Changing a nanobody against a YCII-related domain-containing protein

The target is a YCII-related domain-containing protein, or possibly one domain of it: MTTQASAAPSFHVLQYKYVPDILEKRTPFREAHLSKAGEKAAQGRIVLGGALAEPVDSALFVWKNSTTEEIEEFVKADPYILNGLVTDWSIRPYMVMIGQ

The starting nanobody, numbered sequentially along its chain: QVQLQESGGGLVQAGGSLRLSCAASGSTSSIFEMGWYRQAPGKEREFVAAITTNGIKLYADSVKGRFTISRDNAKNTVYLQMNSLKPEDTAVYYCAVESFGRRASLYWGQGTQVTVSS

Predicted structure:
């Protein structure tokens, strides 16, 4: 049996910076936000996602085999973004050495 | 689905304490966060406290230092210890449970009244 080598998986980190009162403000949008992230997780596109705590001021999503443009589409449709809960965001390539 | 059973509300004087409990049953394996919200008459429901399955505790600024959230993993039960209660804490307190999978779901308890008299 002979197989052709496939390209190594690519990764990107999406980071959000939240408004200071995120825990209060997110309530009406949280279910929709988590459902959108859950859909991407089910597709294998988000492989790790969550918020930093102590304090809760940012989120980090590790994306697999996704272009910057696809991740930007997720960002632009995110209820947290649309409702002003995210003050800044960035997408950067991520060189994964451990945990893939 | 998830079923929630709340208890522990009541009437207490300012400065007093109450302990709320909420037990989750049913499809609990996908729960990642359990917590409490409250709603006073004429106001929107607001976040109070939450605890994640790995033990991270989150508090609204208005309750930090006075309220303590905890969880009994074996019983899928979350507790809210409310100390130094103020009349402003008067509200219906709702247990909330978040599950995560292909879709996120937010489940609510029936609510329990907490009344703090001056």
């Amino acid at each position: 049996m002979t197989t052709q080598a496939s390209a190594a998986p690519s990764f990107h980190v999406l980071q959000y910076k939240y408004v200071p009162d995120i825990l209060e403000k997110r309530t009406p949008f949280r279910e929709a936000h988590l459902s959108k992230a859950g859909e991407k997780a089910a597709q294998g596109r988000i492989v790790l996602g969550g918020a930093l705590a102590e304090p809760v001021d940012s989120a980090l999503f590790v994306w697999k085999n996704s272009t910057t443009e696809e991740i930007e589409e997720f960002v632009k449709a995110d209820p947290y973004i649309l409702n002003g809960l995210v003050t800044d965001w960035s997408i950067r390539p991520y060189m994964v050495m451990i945990g893939q | 689905q998830v079923q929630l059973q709340e208890s522990g509300g009541g009437l207490v004087q300012a400065g007093g304490s109450l302990r709320l409990s909420c037990a989750a049953s049913g499809s609990t394996s996908s729960i990642f966060e359990m917590g409490w919200y409250r709603q006073a008459p004429g106001k929107e429901r607001e976040f109070v406290a939450a605890i994640t399955t790995n033990g991270i505790k989150l508090y609204a600024d208005s309750v930090k230092g006075r309220f303590t959230i905890s969880r009994d993993n074996a019983k899928n039960t979350v507790y809210l210890q409310m100390n130094s209660l103020k009349p402003e804490d008067t509200a219906v307190y709702y247990c909330a449970v978040e599950s995560f999978g292909r879709r996120a779901s937010l489940y609510w308890g029936q609510g329990t009244q907490v009344t703090v008299s001056s």

All structures here were computed, and so was every verdict on whether a change strengthened, weakened or preserved binding; nothing was measured.

The first candidate carried L58M in the binder's CDR2, where leucine rested against the target's L23. Placed in the starting design, the change seemed inconsequential for predicted binding, so the start remained the incumbent, the design to beat. Methionine kept L23 and also reached the target's V56, suggesting that either flexible, greasy side chain could cover this patch.

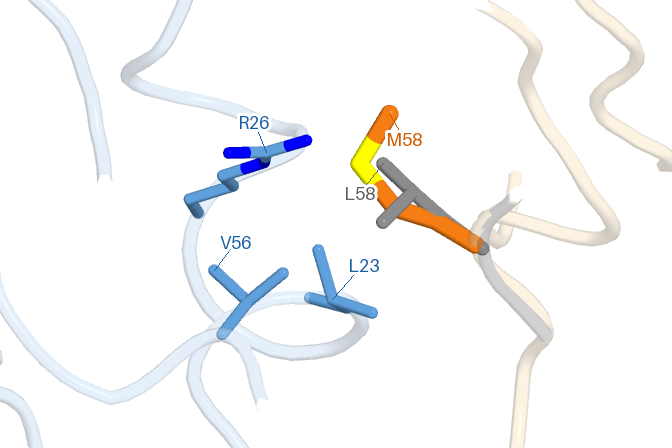
L58M beside target residues L23, R26 and V56, with the old side chain in gray, the new one in orange and the target's residues in blue. Each close-up shows one of several predicted models, with close polar atoms joined by dashes; some don't hold up in repeat predictions, and the text doesn't count them.

F32L changed a CDR1 phenylalanine that lay against the target's L34. It appeared to impair modelled binding and was dropped. Leucine found no steady partner, and the binder's F100 also let go of L34, though contacts formed elsewhere. The larger ring may have helped organize the loops around that spot.

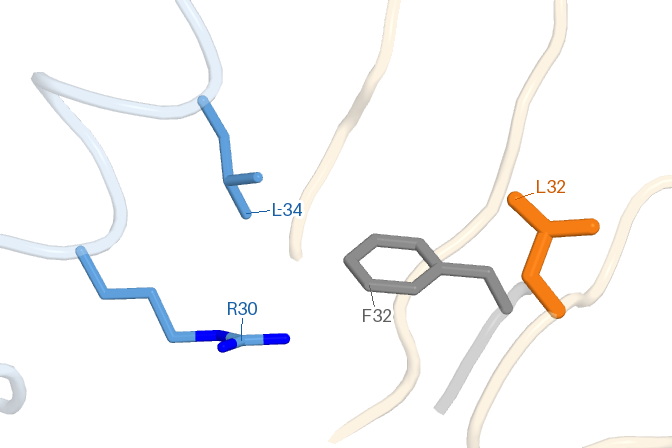
F32L with target residues R30 and L34.

Next came T52A with A104V. In CDR2, T52 had no steady contact, while A104 in CDR3 touched the target's L34 and made a backbone hydrogen bond to its S35. The pair probably left the binder holding less tightly, by prediction, and was set aside. A52 stayed out of contact and valine kept L34, but the hydrogen bond disappeared, as did F100's contact with L34. Either change could have been responsible.

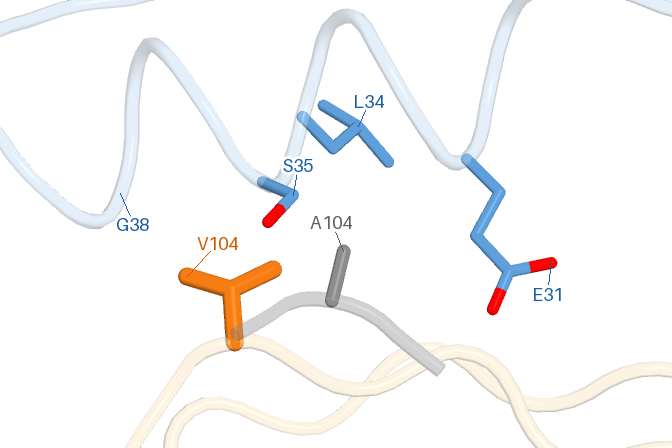
A104V with target residues E31, L34, S35 and G38.

L58I and S105G altered the leucine on the target's L23 and a CDR3 serine that grazed its E31. This candidate was a weaker predicted hit than the incumbent. It could not be placed on the target with confidence, so no contacts could explain the loss.

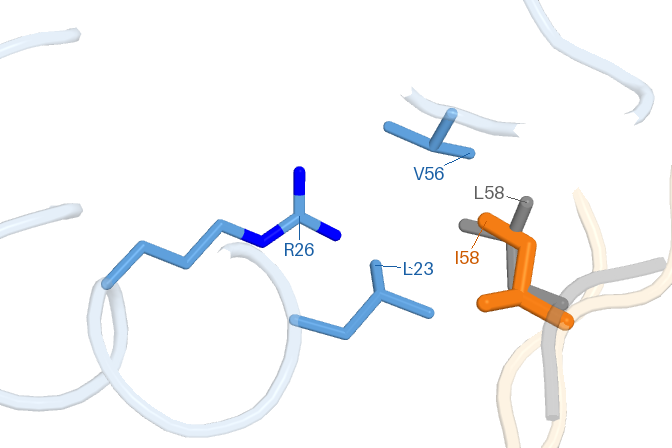
L58I with target residues L23, R26 and V56.

A104V was then paired with L106T, replacing the alanine at the target's L34 and S35 and a CDR3 leucine lying on its E31. Together they seemed favorable to predicted binding, and this candidate became the incumbent. Valine held L34 without the hydrogen bond, threonine only brushed E31, and F100 left L34. The contacts offered no clear explanation, though a small polar residue may sit more comfortably beside a glutamate.

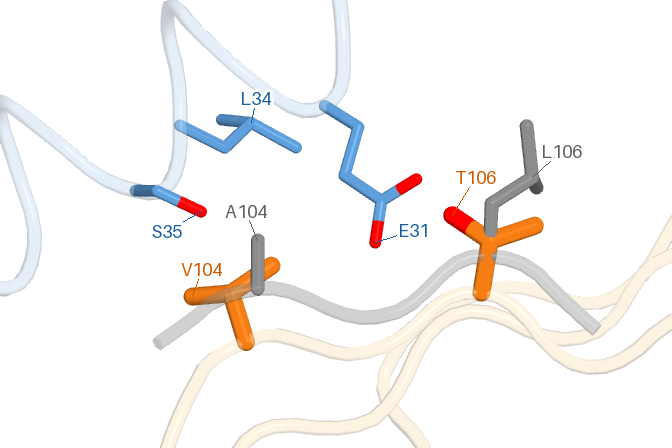
A104V and L106T with target residues E31, L34 and S35.

E98Y replaced a CDR3 glutamate that formed a salt bridge with the target's R30. It appeared to improve modelled binding and was carried forward. Tyrosine packed against R30, the binder's T106 gained a hydrogen bond to the target's E31, and the binder's D61 no longer sat close to the like-charged E24. An aromatic ring can lie along an arginine, and with the binder's E33 already supplying a countercharge, packing may have been worth more than another acid.

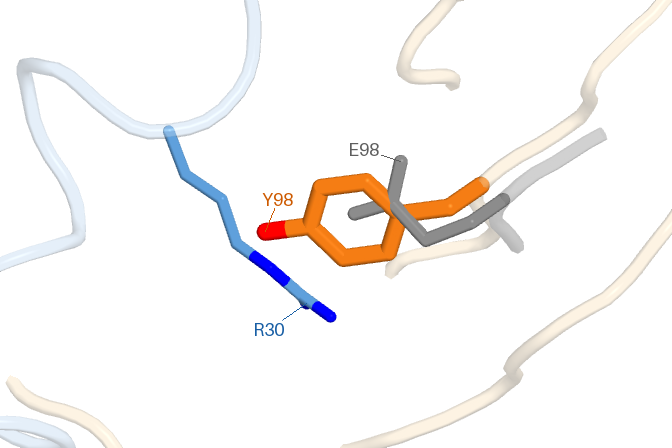
E98Y with target residue R30.

F100R changed the CDR3 phenylalanine resting on the target's G38. The prediction was that it probably loosened the binder's hold, and it was not kept. Arginine made no steady contact, although the binder's R103 gained a salt bridge to the target's E39. A charged side chain may have been a poor match for the bare stretch of helix around a glycine.

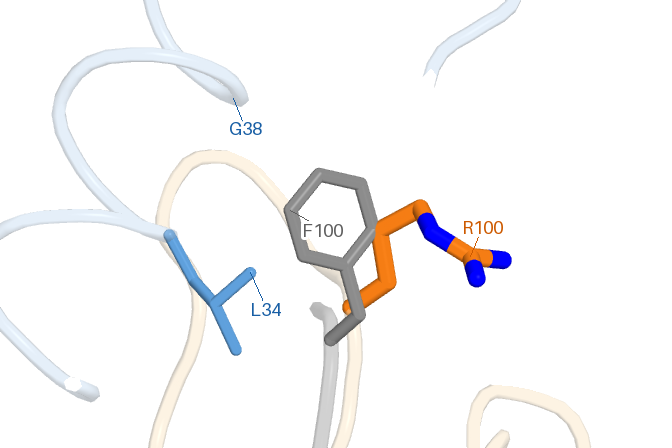
F100R with target residues L34 and G38.

T53S in CDR2 and R103A in CDR3 changed residues with no steady hold on the target. The result was a stronger predicted hit, and it took over as incumbent. Neither new residue made steady contact either, but the surroundings shifted. The binder's Y98 reached the target's L34, and D61 gained a backbone hydrogen bond to E24, bringing their like charges close again. Meanwhile F32 eased off L34, V104 left S35, and T106 lost its hydrogen bond. The benefit was presumably indirect and could not be assigned to either change.

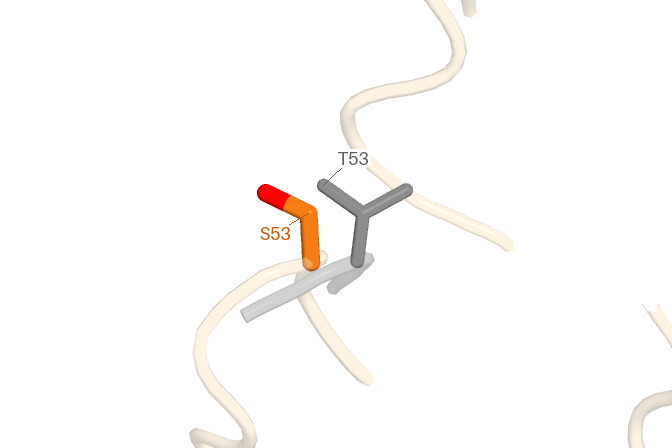
T53S, with no target residue near enough to be drawn.

T106I replaced the threonine now packed against the target's E31. It seemed to make little difference to predicted binding, and threonine stayed. Isoleucine also lay on E31, while the binder's framework W108 lost its hydrogen bond to that glutamate. Evidently the threonine hydroxyl was not essential.

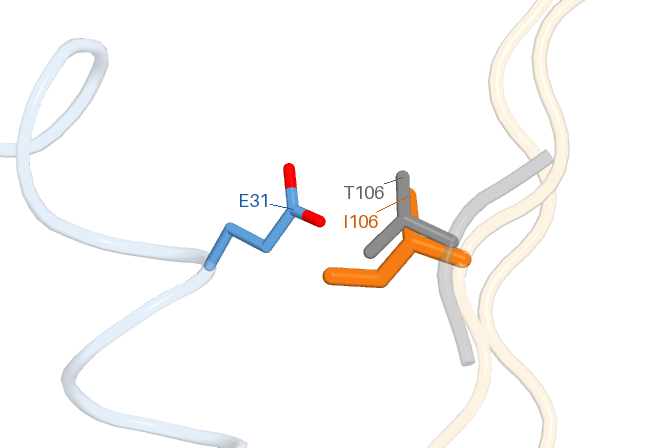
T106I with target residue E31.

I56F and L58I changed two CDR2 residues, which touched the target's A53 and L23 respectively. The combination appeared to impair modelled binding and was discarded. Both contacts survived, and I58 added the target's V56. Farther off, D61 lost its hydrogen bond, Y98 left L34 and F100 slid from A41 to G38, while F32 and V104 regained contacts. The altered shapes may have nudged the binder into a poorer fit.

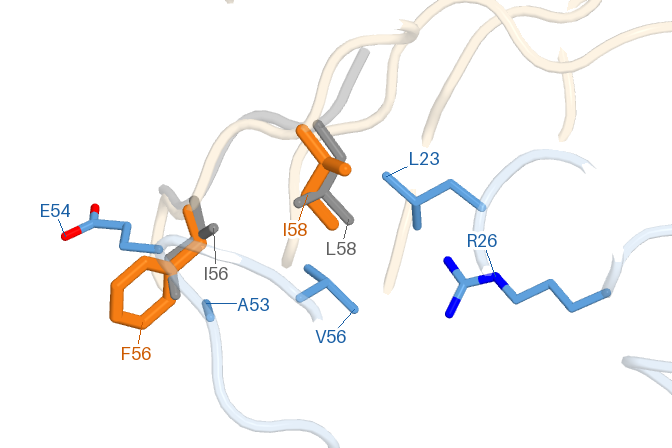
L58I and I56F with target residues L23, R26, A53, E54 and V56.

L58S and V104T put hydroxyl groups where the binder had touched the target's L23 and L34. They probably weakened the computed grip, and the incumbent stood. Serine only skimmed L23 and V56, threonine had no steady contact, and D61's hydrogen bond went. Both changes uncovered a target leucine, a plausible cost, though their shares were unknown.

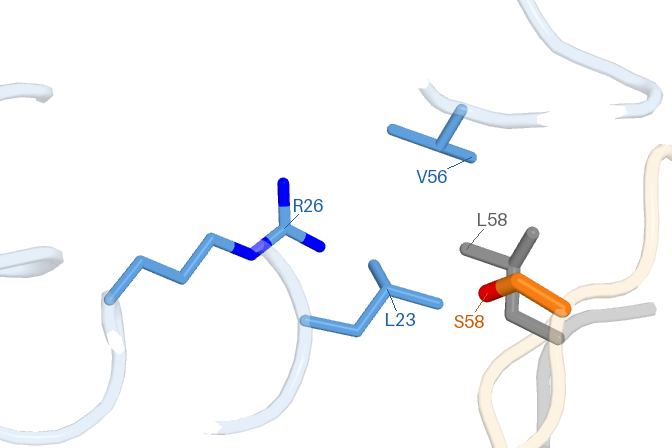
L58S with target residues L23, R26 and V56.

Y59M and T106K replaced a CDR2 tyrosine at the fringe of the target's L23 and the threonine on its E31. This made a weaker predicted hit, which went no further. Methionine stayed at the fringe, and lysine lay against E31 without forming a salt bridge. The binder's W108 lost its hydrogen bond and F100 left A41. Opposite charges side by side did not guarantee a pairing, although Y59M may have contributed to the loss.

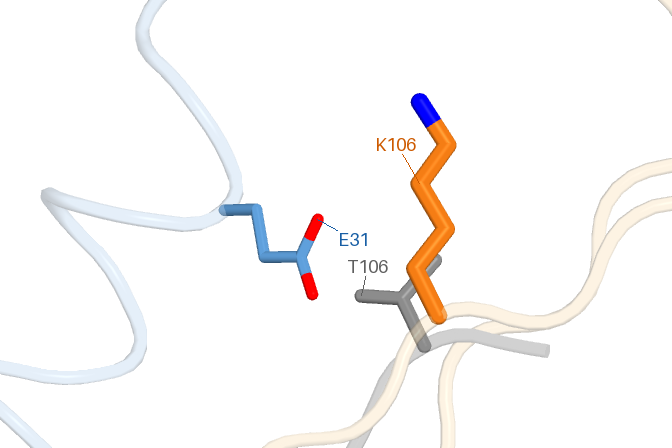
T106K with target residue E31.

L58V came with R102W, changing the leucine on the target's L23 and a CDR3 arginine that just reached its A42. In the incumbent, they seemed strongly unfavorable to predicted binding and were rejected. Valine touched L23 and V56, tryptophan found no steady partner, and D61's hydrogen bond was lost. These modest differences did not account for so large a drop.

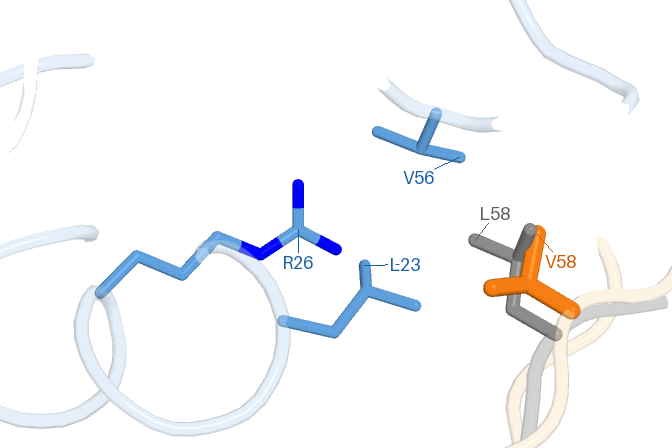
L58V with target residues L23, R26 and V56.

F100L replaced the phenylalanine, which by then rested on the target's A41. It appeared to have little effect on modelled binding, and the incumbent was retained. Leucine made no steady contact, D61 moved away from the target's E24, and Y98 left R30. Since leucine was tolerated without touching, the earlier trouble with arginine may have come from its charge more than from the missing ring.

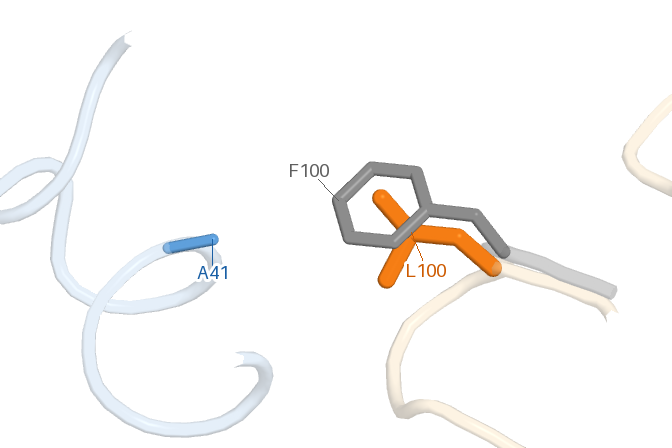
F100L with target residue A41.

E33Y changed the CDR1 glutamate that formed a salt bridge with the target's R30. By prediction, it probably left the binder holding far less tightly, and it was abandoned. No reliable binding arrangement emerged. The same swap had helped at position 98, but here it removed the remaining acid paired with R30, which may have anchored the interface.

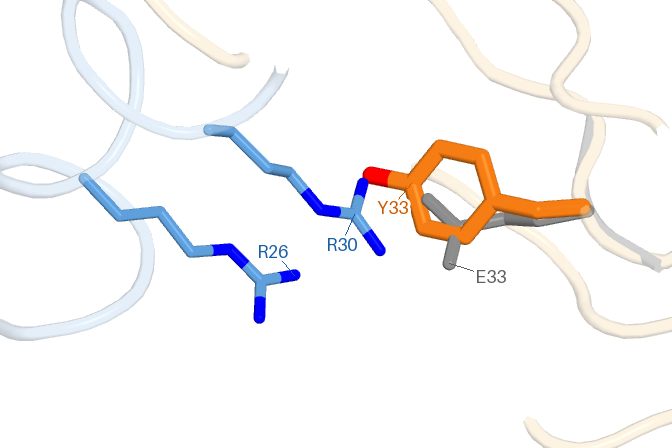
E33Y, laid onto the earlier design's pose, with target residues R26 and R30.

L58I and Y98R altered the leucine on the target's L23 and the tyrosine spanning its R30 and L34. The candidate was a much weaker predicted hit and was dropped. Its position on the target was too uncertain to read contacts from. An arginine facing R30 could be repulsive, but L58I had also been in an earlier candidate that failed to settle.

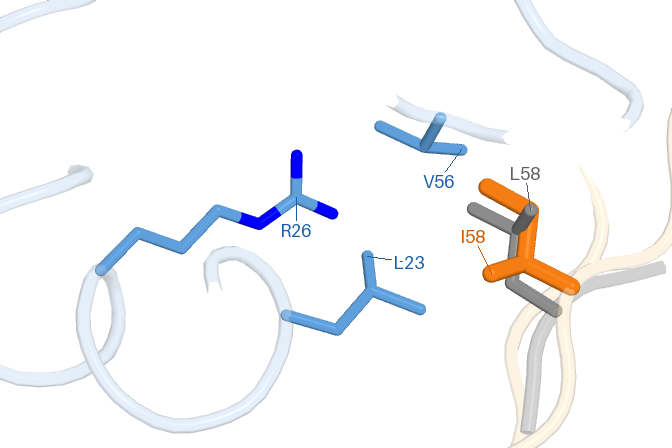
L58I with target residues L23, R26 and V56.

F32V and E33D shortened neighboring CDR1 residues, one grazing the target's L34 and the other paired with its R30. They seemed highly unfavorable to predicted binding and were not adopted. Aspartate kept the salt bridge, but valine had no steady contact, F100 moved from A41 to L34, and W108 lost its hydrogen bond. Keeping the charge pair was not enough; the glutamate's reach, the ring's bulk or both may have mattered.

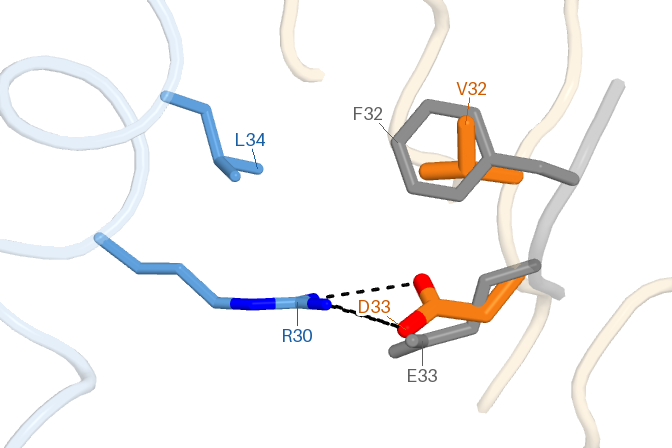
E33D and F32V with target residues R30 and L34.

I56N changed the CDR2 isoleucine lying against A53 in a target loop. It appeared to impair modelled binding severely, so isoleucine stayed. Asparagine made no steady contact and the whole binder shifted, with Y98 leaving L34 and the framework E46 replacing D61 near the target's like-charged E24. This small hydrophobic contact had probably helped fix the binder's orientation.

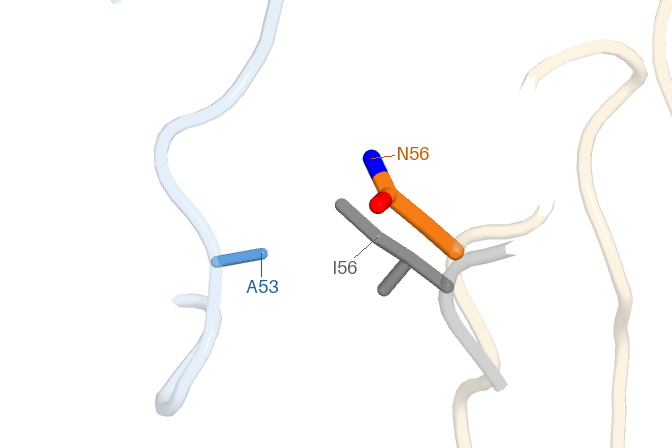
I56N with target residue A53.

R102G removed the CDR3 side chain that lightly touched the target's A42. It probably tightened the predicted hold, and the candidate became the incumbent. Glycine remained at the edge of A42, while F100 now covered the target's G38 as well as A41. Shedding a long, charged side chain, or gaining backbone freedom, may have let the loop settle against the helix.

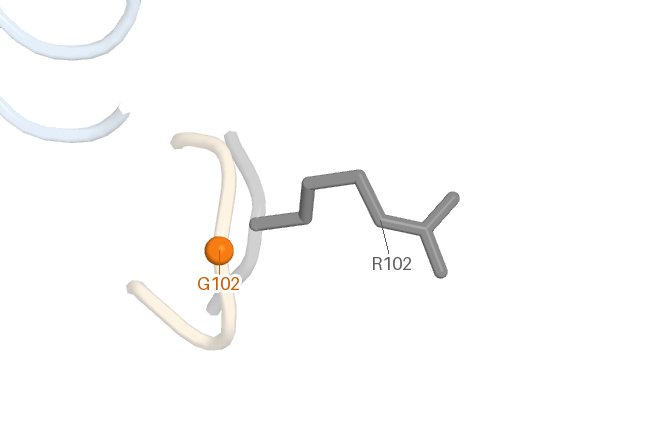
R102G, with no target residue near enough to be drawn.

That candidate was the best overall. It carried T53S, E98Y, R102G, R103A, A104V and L106T, had a confidently modelled interface, and was predicted to bind far better than the start.

Its sequence: QVQLQESGGGLVQAGGSLRLSCAASGSTSSIFEMGWYRQAPGKEREFVAAITSNGIKLYADSVKGRFTISRDNAKNTVYLQMNSLKPEDTAVYYCAVYSFGGAVSTYWGQGTQVTVSS

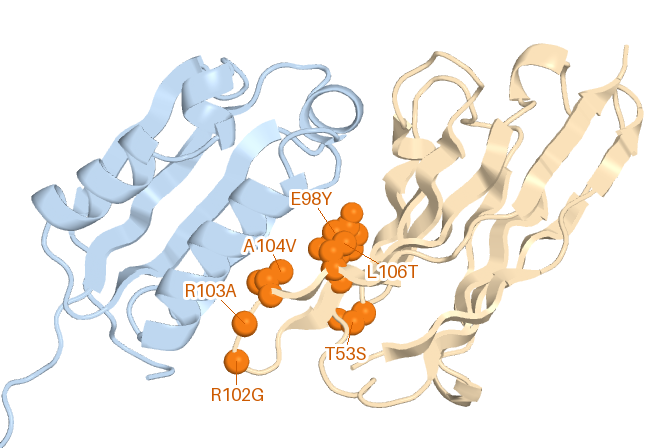
The whole final complex, with the target in pale blue, the binder in pale orange and the side chains that differ from the start as orange spheres.

For this target, the predictions favor a binder that covers a largely helical surface with nonpolar side chains around one well-placed charge pair. That pair is the binder's E33 with the target's R30, supported by tyrosine at binder position 98. In CDR2, they favor isoleucine at 56 against the target's A53, and leucine or methionine at 58 against its L23. The framework's F47 and Y37, never varied, rest on the target's L23 and T27, while D61 and W108 make hydrogen bonds to its E24 and E31.

In CDR3, the favored design puts Y98 and V104 on the target's L34, phenylalanine at 100 over its G38 and A41, and threonine at 106 beside its E31. Leucine at 100 and isoleucine at 106 did about as well. Glycine is preferred to arginine at 102, and F32 in CDR1 is worth keeping despite its intermittent contact.

The predictions argue against tyrosine at 33, asparagine at 56, leucine at 32 and arginine at 100. Short or beta-branched residues at 58, aspartate at 33, arginine at 98, tryptophan at 102, threonine at 104 and lysine at 106 also call for caution, though each was seen only alongside another change.